The nanobody covered a largely hydrophobic patch on the large ribosomal subunit protein bL21 from Acidobacteriota. Valine, leucine and alanine side chains from several strands formed this surface, with glutamines, a lysine and an arginine-bearing loop around them.

Target sequence: MSYAVISAGGKQHKVAVGDQIRVEKMEAGVGDKVTFDQVLALQTDGGLQVGRPVLKGARVVGRVVAQDKAKKVLIFKKKRRKQYRRTRGHRQPFTAVVVEEIHAG

Starting nanobody: DVQLVESGGGLVQPGGSLRLSCAASESIASLPEVAWYRQGPGEQRELVAVIFTGGIIMYADSVKGRFTISRDNAKNMVYLLMSNLRPEDTAVYYCNRDEESPWGQGTQVTVSS

Predicted starting complex, target first:
């Protein structure tokens, strides 16, 4: 089974075909194909490869399944000397993508 | 530049275990990945395991299930725990950021009955 590690929105994702991932909001409609070309690592039957920092020619193709907002970010509370801080944080918009294809370079 | 120094190699019997260490001269939290490679006698260097900043880990099929890579950012250490060792695991082991960064001296692992 083939796996890839991609960088999307500054975060790393380990993916296989059929996986659903949430990435930073992309400009795409539900049902659109999207391509991730920042492939950091690829594992296939032919072995493990790691890029420098990316594997040229490798790409992961996914399909957008939802455009939604992430839940509110948790606020660290255990070290606070202040008694009150609003817990309302920025919502992190996201795009949900199902991985359809993994292409080696 | 970040220096990565390997240690922990030695002679071990088949089926045995050994933990390799990779000490960094600077914070490993800033490195996108750290990987272990190995080179057996007369062979090309091969990638064994990689750990990324976000904690994602990948292994070569030949060591999957037997080797465990880990990192300790507080100690600036990356480890490779090798279990159920086989003679074919005999090699000089290196840790590095990528294949184009300078290589260290490595640490010899010999698996022999």
């Amino acid at each position: 089974m083939s796996y890839a590690v991609i960088s999307a929105g500054g975060k790393q994702h380990k993916v296989a075909v059929g996986d659903q991932i949430r990435v930073e909001k992309m400009e795409a409609g539900v049902g659109d194909k999207v391509t991730f070309d920042q492939v950091l690592a690829l594992q296939t039957d032919g072995g493990l490869q790691v890029g420098r920092p990316v594997l040229k020619g490798a790409r992961v193709v996914g399909r957008v399944v939802a455009q939604d907002k992430a839940k509110k970010v948790l606020i660290f509370k255990k070290k606070r000397r202040k008694q009150y801080r609003r817990t309302r944080g920025h919502r992190q918009p996201f795009t949900a993508v199902v991985v359809e294809e993994i292409h080696a370079g | 530049d970040v220096q990565l120094v390997e240690s922990g190699g030695g002679l071990v019997q088949p089926g045995g275990s050994l933990r390799l260490s990779c000490a960094a001269s600077e914070s490993i939290a800033s490195l996108p990945e750290v990987a272990w490679y190995r080179q057996g006698p007369g062979e090309q260097r091969e990638l064994v395991a990689v750990i990324f900043t976000g904690g994602i880990i990948m292994y070569a099929d030949s060591v999957k299930g037997r080797f465990t890579i880990s990192r300790d950012n507080a100690k600036n250490m990356v480890y490779l725990l090798m279990s159920n060792l086989r003679p074919e695991d005999t090699a000089v082991y290196y840790c590095n950021r990528d294949e184009e960064s300078p290589w260290g001296q490595g640490t010899q692992v010999t698996v022999s009955s």

All structures and binding effects described here were computed, and none was measured. Residues are numbered sequentially along each chain, without an antibody numbering scheme.

At the start, the binder's CDR2 laid Val50, Phe52, Ile56 and Met58 against the strands, and framework Leu47 covered target residues 48 to 50. Glu33 in CDR1 lay by the target's own Val50, while Glu100 in CDR3 reached target Arg52. Each design was built on, and compared with, the best one so far, called the template.

## Design 1: F52M and I56Q

Together, F52M and I56Q were predicted to impair binding severely. In CDR2, Phe52 had rested on target Val5, Gln12, Leu40 and Ala41, and Ile56 on target Val5, Gln12, His13 and Lys14. The variant could not be placed reliably. Losing a ring while adding polarity probably undermined this hydrophobic cluster, though the two effects could not be separated.

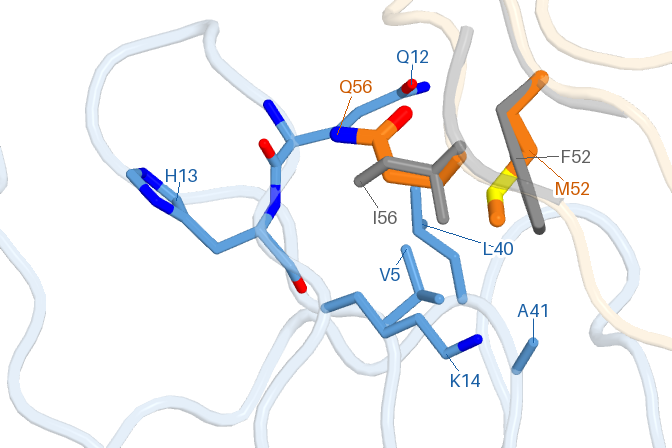
F52M and I56Q overlaid on the template's pose by target Val5, Gln12, Lys14 and Leu40, with old side chains gray, new ones orange and target residues blue. In every panel, a dashed line is a polar contact in that particular model; the text goes by what most predictions agree on, which may be fewer bonds.

## Design 2: E99W

Computed binding was essentially unchanged by E99W. Both glutamate and tryptophan only grazed target Arg52, so the large ring apparently found little to bury itself against from this CDR3 position. The starting nanobody remained the template.

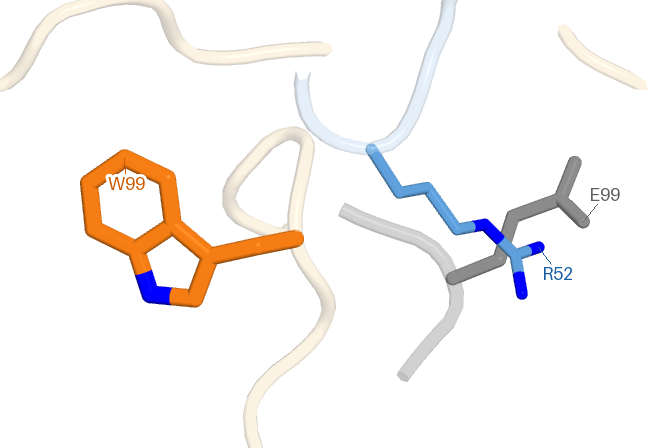
E99W near target Arg52, with the old binder overlaid on the new pose.

## Design 3: E100P

With E100P, the modelled interaction got much stronger, and this design became the template. Proline sat against target Arg52 as glutamate had, but binder Glu99 gained a backbone hydrogen bond to that arginine, while binder Ile57 lost one to target Lys14. Proline restricts the backbone and may have held CDR3 in a shape suited to the new bond.

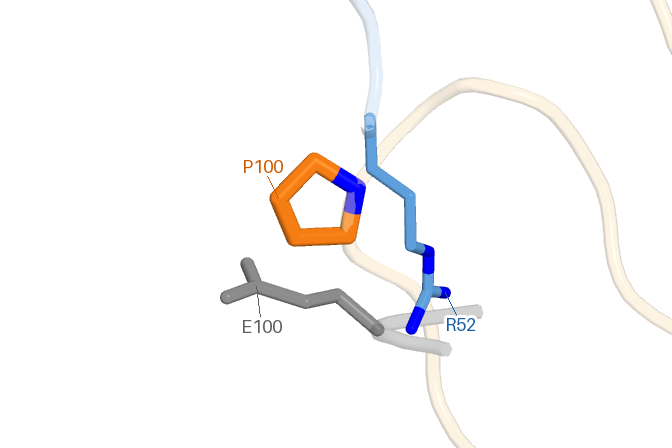
E100P beside target Arg52.

## Design 4: Y59D and P100Y

Pairing Y59D with P100Y sent computed binding sharply down. In CDR2, Asp59 kept the backbone hydrogen bond to target Gln43. Binder Tyr100 still lay against target Arg52, but the bond from binder Glu99 disappeared, and added CDR2 contacts with target Tyr3, Lys14 and Ala41 did not compensate. That fitted a shaping role for proline, although the aspartate may also have been costly.

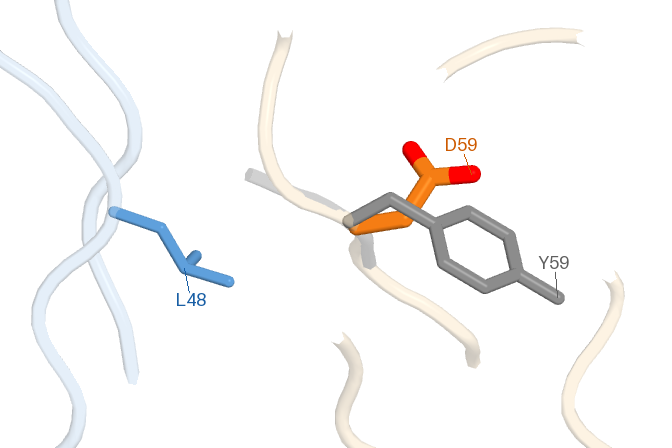
Y59D with target Leu48.

## Design 5: E33L and P100Q

The combination of E33L and P100Q was predicted to be damaging. In CDR1, Leu33 settled against target Val50, which the template's glutamate only brushed. Binder Gln100 stayed on target Arg52, yet the backbone bond from binder Glu99 again vanished, while contacts formed with target Tyr3, Lys14 and Gln43. Removing proline was a plausible cause, but leucine was never tested alone.

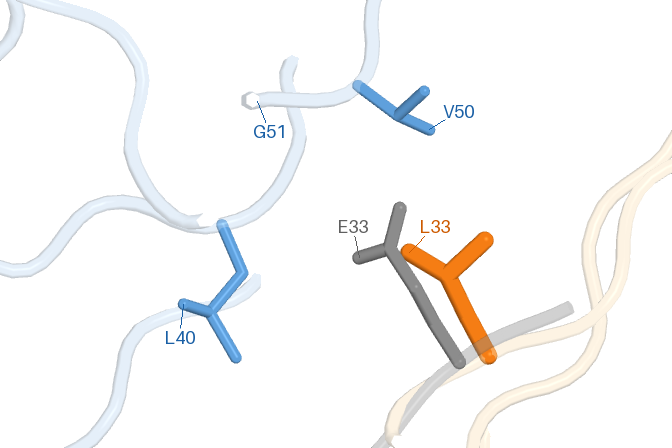
E33L near target Leu40, Val50 and Gly51.

## Design 6: F52T

F52T made the modelled interaction far weaker, leaving no dependable bound arrangement. Small, polar threonine presumably could not span target Val5, Gln12, Leu40 and Ala41 as the phenyl ring had. Unlike Design 1, this replacement isolated binder Phe52 and marked it as a likely anchor.

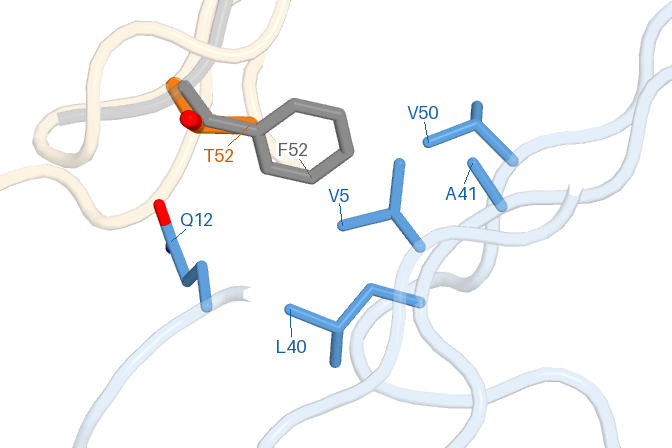
F52T overlaid on the template's pose among target Val5, Gln12, Leu40, Ala41 and Val50.

## Design 7: E33Y

E33Y was predicted to improve binding and joined E100P in the template. Glutamate had only skimmed target Leu40, Val50 and Gly51, whereas tyrosine leaned on that valine and hydrogen-bonded to the glycine's backbone. A ring with a polar tip seemed well matched to a hydrophobic side chain next to accessible backbone.

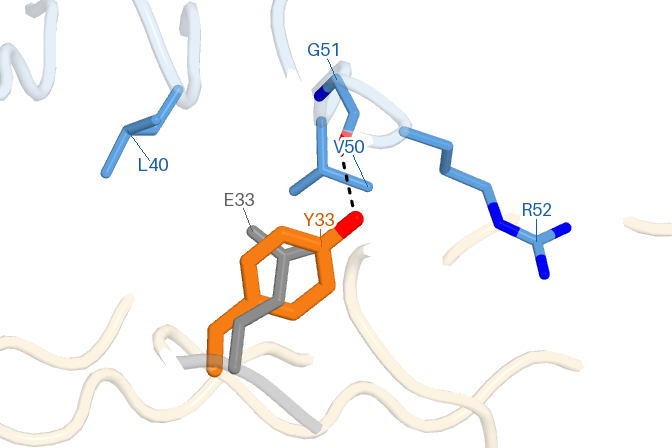
E33Y with target Leu40, Val50, Gly51 and Arg52.

## Design 8: I56E and E99D

Computed binding went down with I56E and E99D. Binder Asp99 preserved the backbone bond to target Arg52, but Glu56 kept only target Lys14 of isoleucine's four partners, and binder Met58 came off target Val5. The contacts suggested that a charge near the lysine was a poor trade for hydrophobic coverage, though neither replacement was isolated.

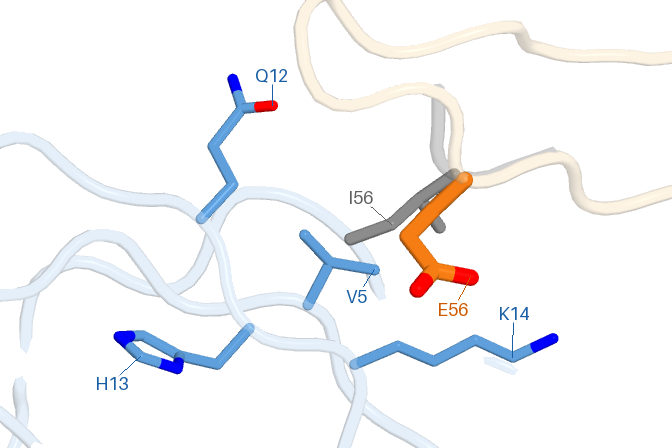
I56E beside target Val5, Gln12, His13 and Lys14.

## Design 9: V50S

The binder replacement V50S was predicted to be highly damaging. This CDR2 valine had nestled against target Val50, which serine hardly reached. Binder Tyr33 gained some contact with target Gly51, but the small hydroxyl side chain probably left a poorly filled, polar spot in a hydrophobic part of the interface.

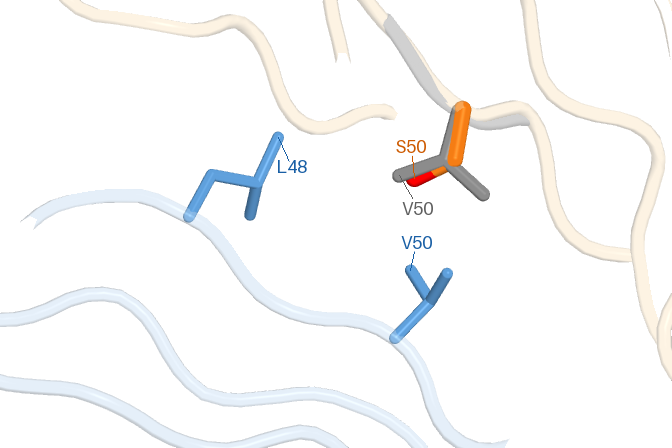
Binder V50S opposite target Leu48 and Val50.

## Design 10: M58F

After M58F, the modelled interaction got weaker. The CDR2 methionine had touched target Val5, Gln43 and Leu48, and phenylalanine kept these while adding target Tyr3 and Lys14. However, binder Ile56 lost contact with target His13. The rigid ring may have disturbed its neighbours, so touching more residues did not necessarily mean a better fit.

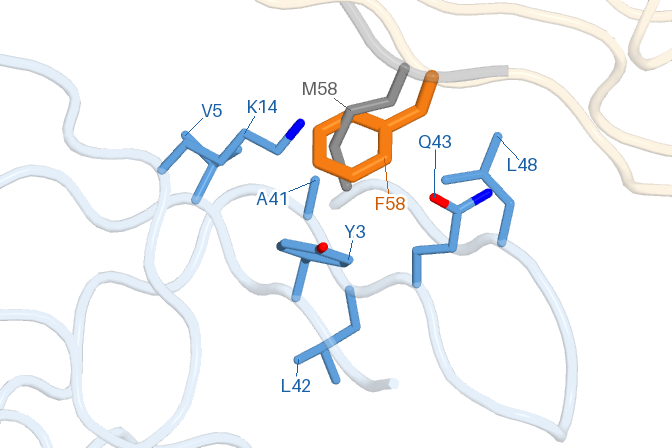
M58F among target Tyr3, Val5, Lys14, Gln43 and Leu48.

## Design 11: I56L

I56L was predicted to impair binding. Leucine met the same target residues as isoleucine, namely Val5, Gln12, His13 and Lys14, so the contacts did not explain the loss. The two side chains branch at different carbons, and this site may have been sensitive to that difference in shape.

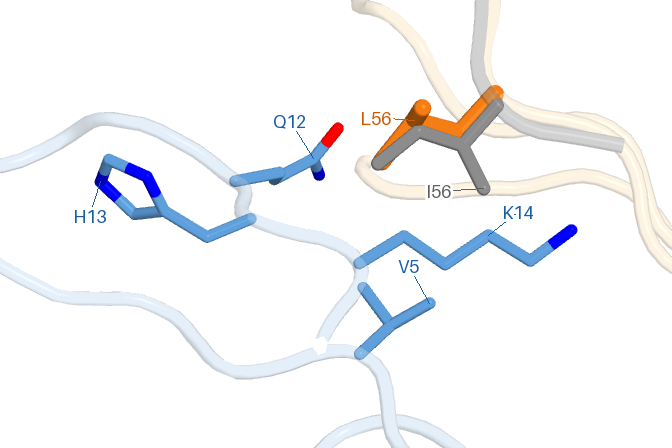
I56L against target Val5, Gln12, His13 and Lys14.

## Design 12: M58Y and P100V

When M58Y was combined with P100V, computed binding went down. Binder Tyr58 lay on target Leu48 and hydrogen-bonded to its backbone, but gave up target Val5 and Gln43. Binder Val100 pressed on target Arg52, which proline only grazed in this template. Although other contacts formed, binder Leu47 and Val50 both lost hold of target Val50, suggesting a shifted interface that could not be assigned to either replacement alone.

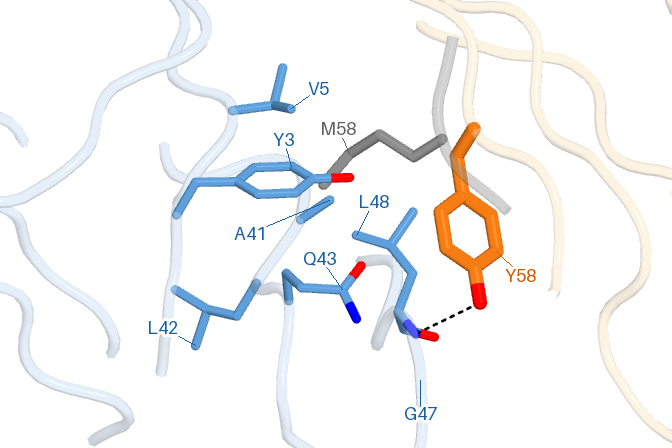
M58Y with target Tyr3, Val5, Gln43 and Leu48.

## Design 13: P32I and T53S

Computed binding went up with P32I and T53S, and both entered the template. In CDR1, Ile32 exchanged proline's backbone hydrogen bond to target Gln12 for hydrophobic contact with target Leu40 and Pro53. In CDR2, Ser53 hydrogen-bonded to that glutamine, which threonine had scarcely touched, and binder Tyr33 settled onto target Gly51. The pair apparently covered more surface while keeping the glutamine engaged, though their separate contributions were unknown.

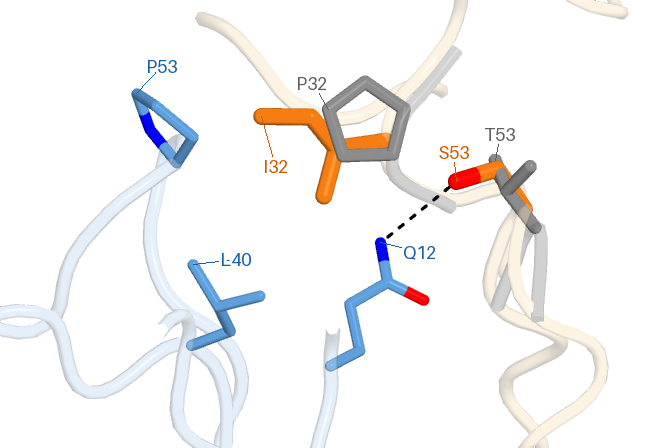
P32I and T53S near target Gln12, Leu40 and Pro53.

## Design 14: S53N

S53N was predicted to be tolerated, with no clear gain or loss. Asparagine hydrogen-bonded to target Gln12 just as serine had, suggesting that either small polar side chain could serve. The template kept serine.

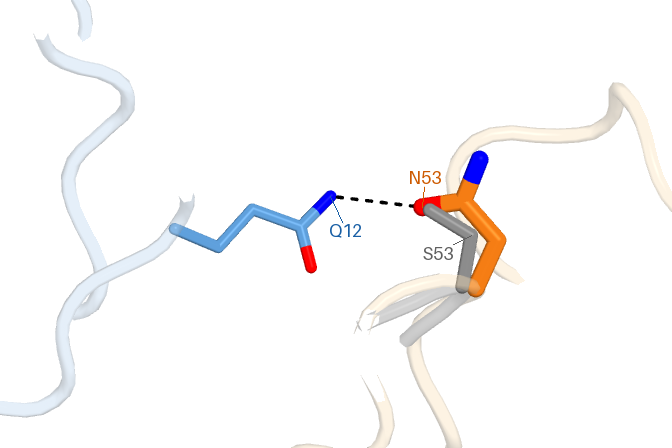
S53N beside target Gln12.

## Design 15: I56N

The modelled interaction weakened with I56N. Asparagine made only glancing contact with target Val5, Gln12, His13 and Lys14, where isoleucine had fitted closely. Binder Ile57 regained its backbone bond to target Lys14 and binder Met58 reached target Tyr3, but these apparently could not make up for the lost hydrophobic packing.

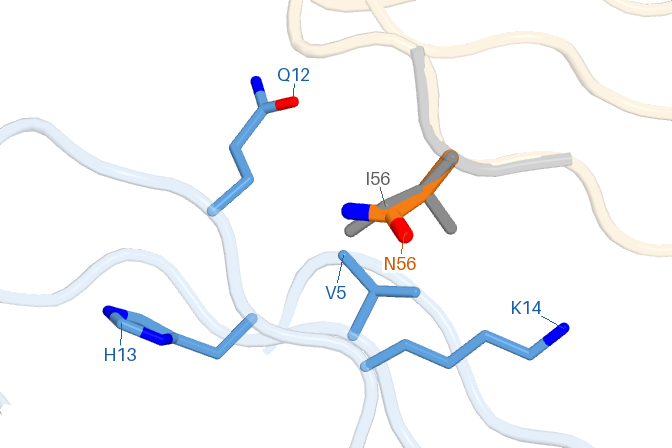
I56N near target Val5, Gln12, His13 and Lys14.

## Design 16: Y33M

Y33M lowered computed binding. Methionine stayed on target Val50 but lost both the packing and the hydrogen bond at target Gly51, and binder Ile32 slipped off target Pro53. Hydrophobic character alone therefore seemed to supply only part of what tyrosine offered.

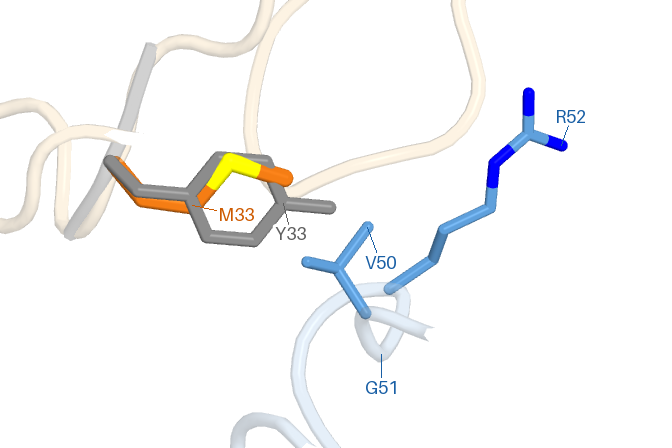
Y33M with target Val50, Gly51 and Arg52.

## Design 17: I32F

I32F was predicted to impair binding greatly. Phenylalanine retained isoleucine's contacts with target Leu40 and Pro53 and added a backbone hydrogen bond to target Gln12, so nothing in the contacts accounted for the drop. The ring may simply have been too bulky for a comfortable fit.

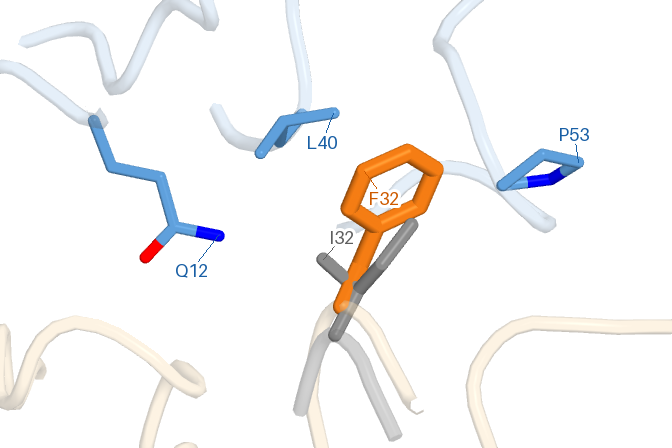
I32F among target Gln12, Leu40 and Pro53.

## Design 18: I32H

With I32H, the modelled interaction got weaker. Histidine made a backbone hydrogen bond to target Gln12 but no longer rested on target Leu40 or Pro53. Its polar ring probably suited those nonpolar side chains less well than isoleucine did.

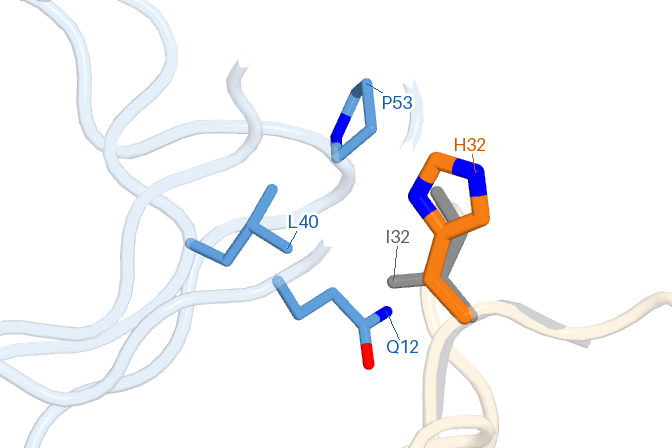
I32H near target Gln12, Leu40 and Pro53.

## What the predictions favored

The best overall was Design 13, carrying P32I, Y33 from the E33Y replacement, T53S and E100P. Its predicted binding was far stronger than that of the starting nanobody, and its interface was modelled with confidence.

Final sequence: DVQLVESGGGLVQPGGSLRLSCAASESIASLIYVAWYRQGPGEQRELVAVIFSGGIIMYADSVKGRFTISRDNAKNMVYLLMSNLRPEDTAVYYCNRDEPSPWGQGTQVTVSS

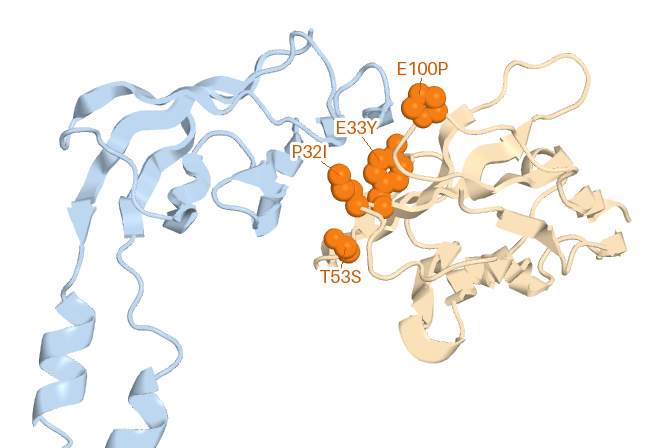
The whole final complex, with the target pale blue, the binder pale orange and side chains that differ from the start as orange spheres.

On the strands, the predictions favored closely fitted hydrophobic side chains: binder Phe52 over target Val5, Leu40 and Ala41, binder Val50 against target Val50, and binder Ile56 along target residues 12 to 14. Flexible methionine was preferred to phenylalanine at binder position 58. Binder Leu47 and the backbone bonds from binder Gly54 and Tyr59 completed this region, although none was probed alone.

Around that core, the models favored isoleucine at binder position 32 for target Leu40 and Pro53, tyrosine at 33 for target Val50 and Gly51, and a small hydrogen-bonding residue at 53 for target Gln12. In CDR3 they favored Pro100, with position 99 bonding to target Arg52 through the backbone.

The predictions argued against small polar residues at binder positions 50 and 52, rings such as phenylalanine or histidine at 32, and polar side chains or even leucine at 56. Several designs gained contacts while computed binding fell, so the models appeared to favor extending the interface only where the hydrophobic core kept its fit.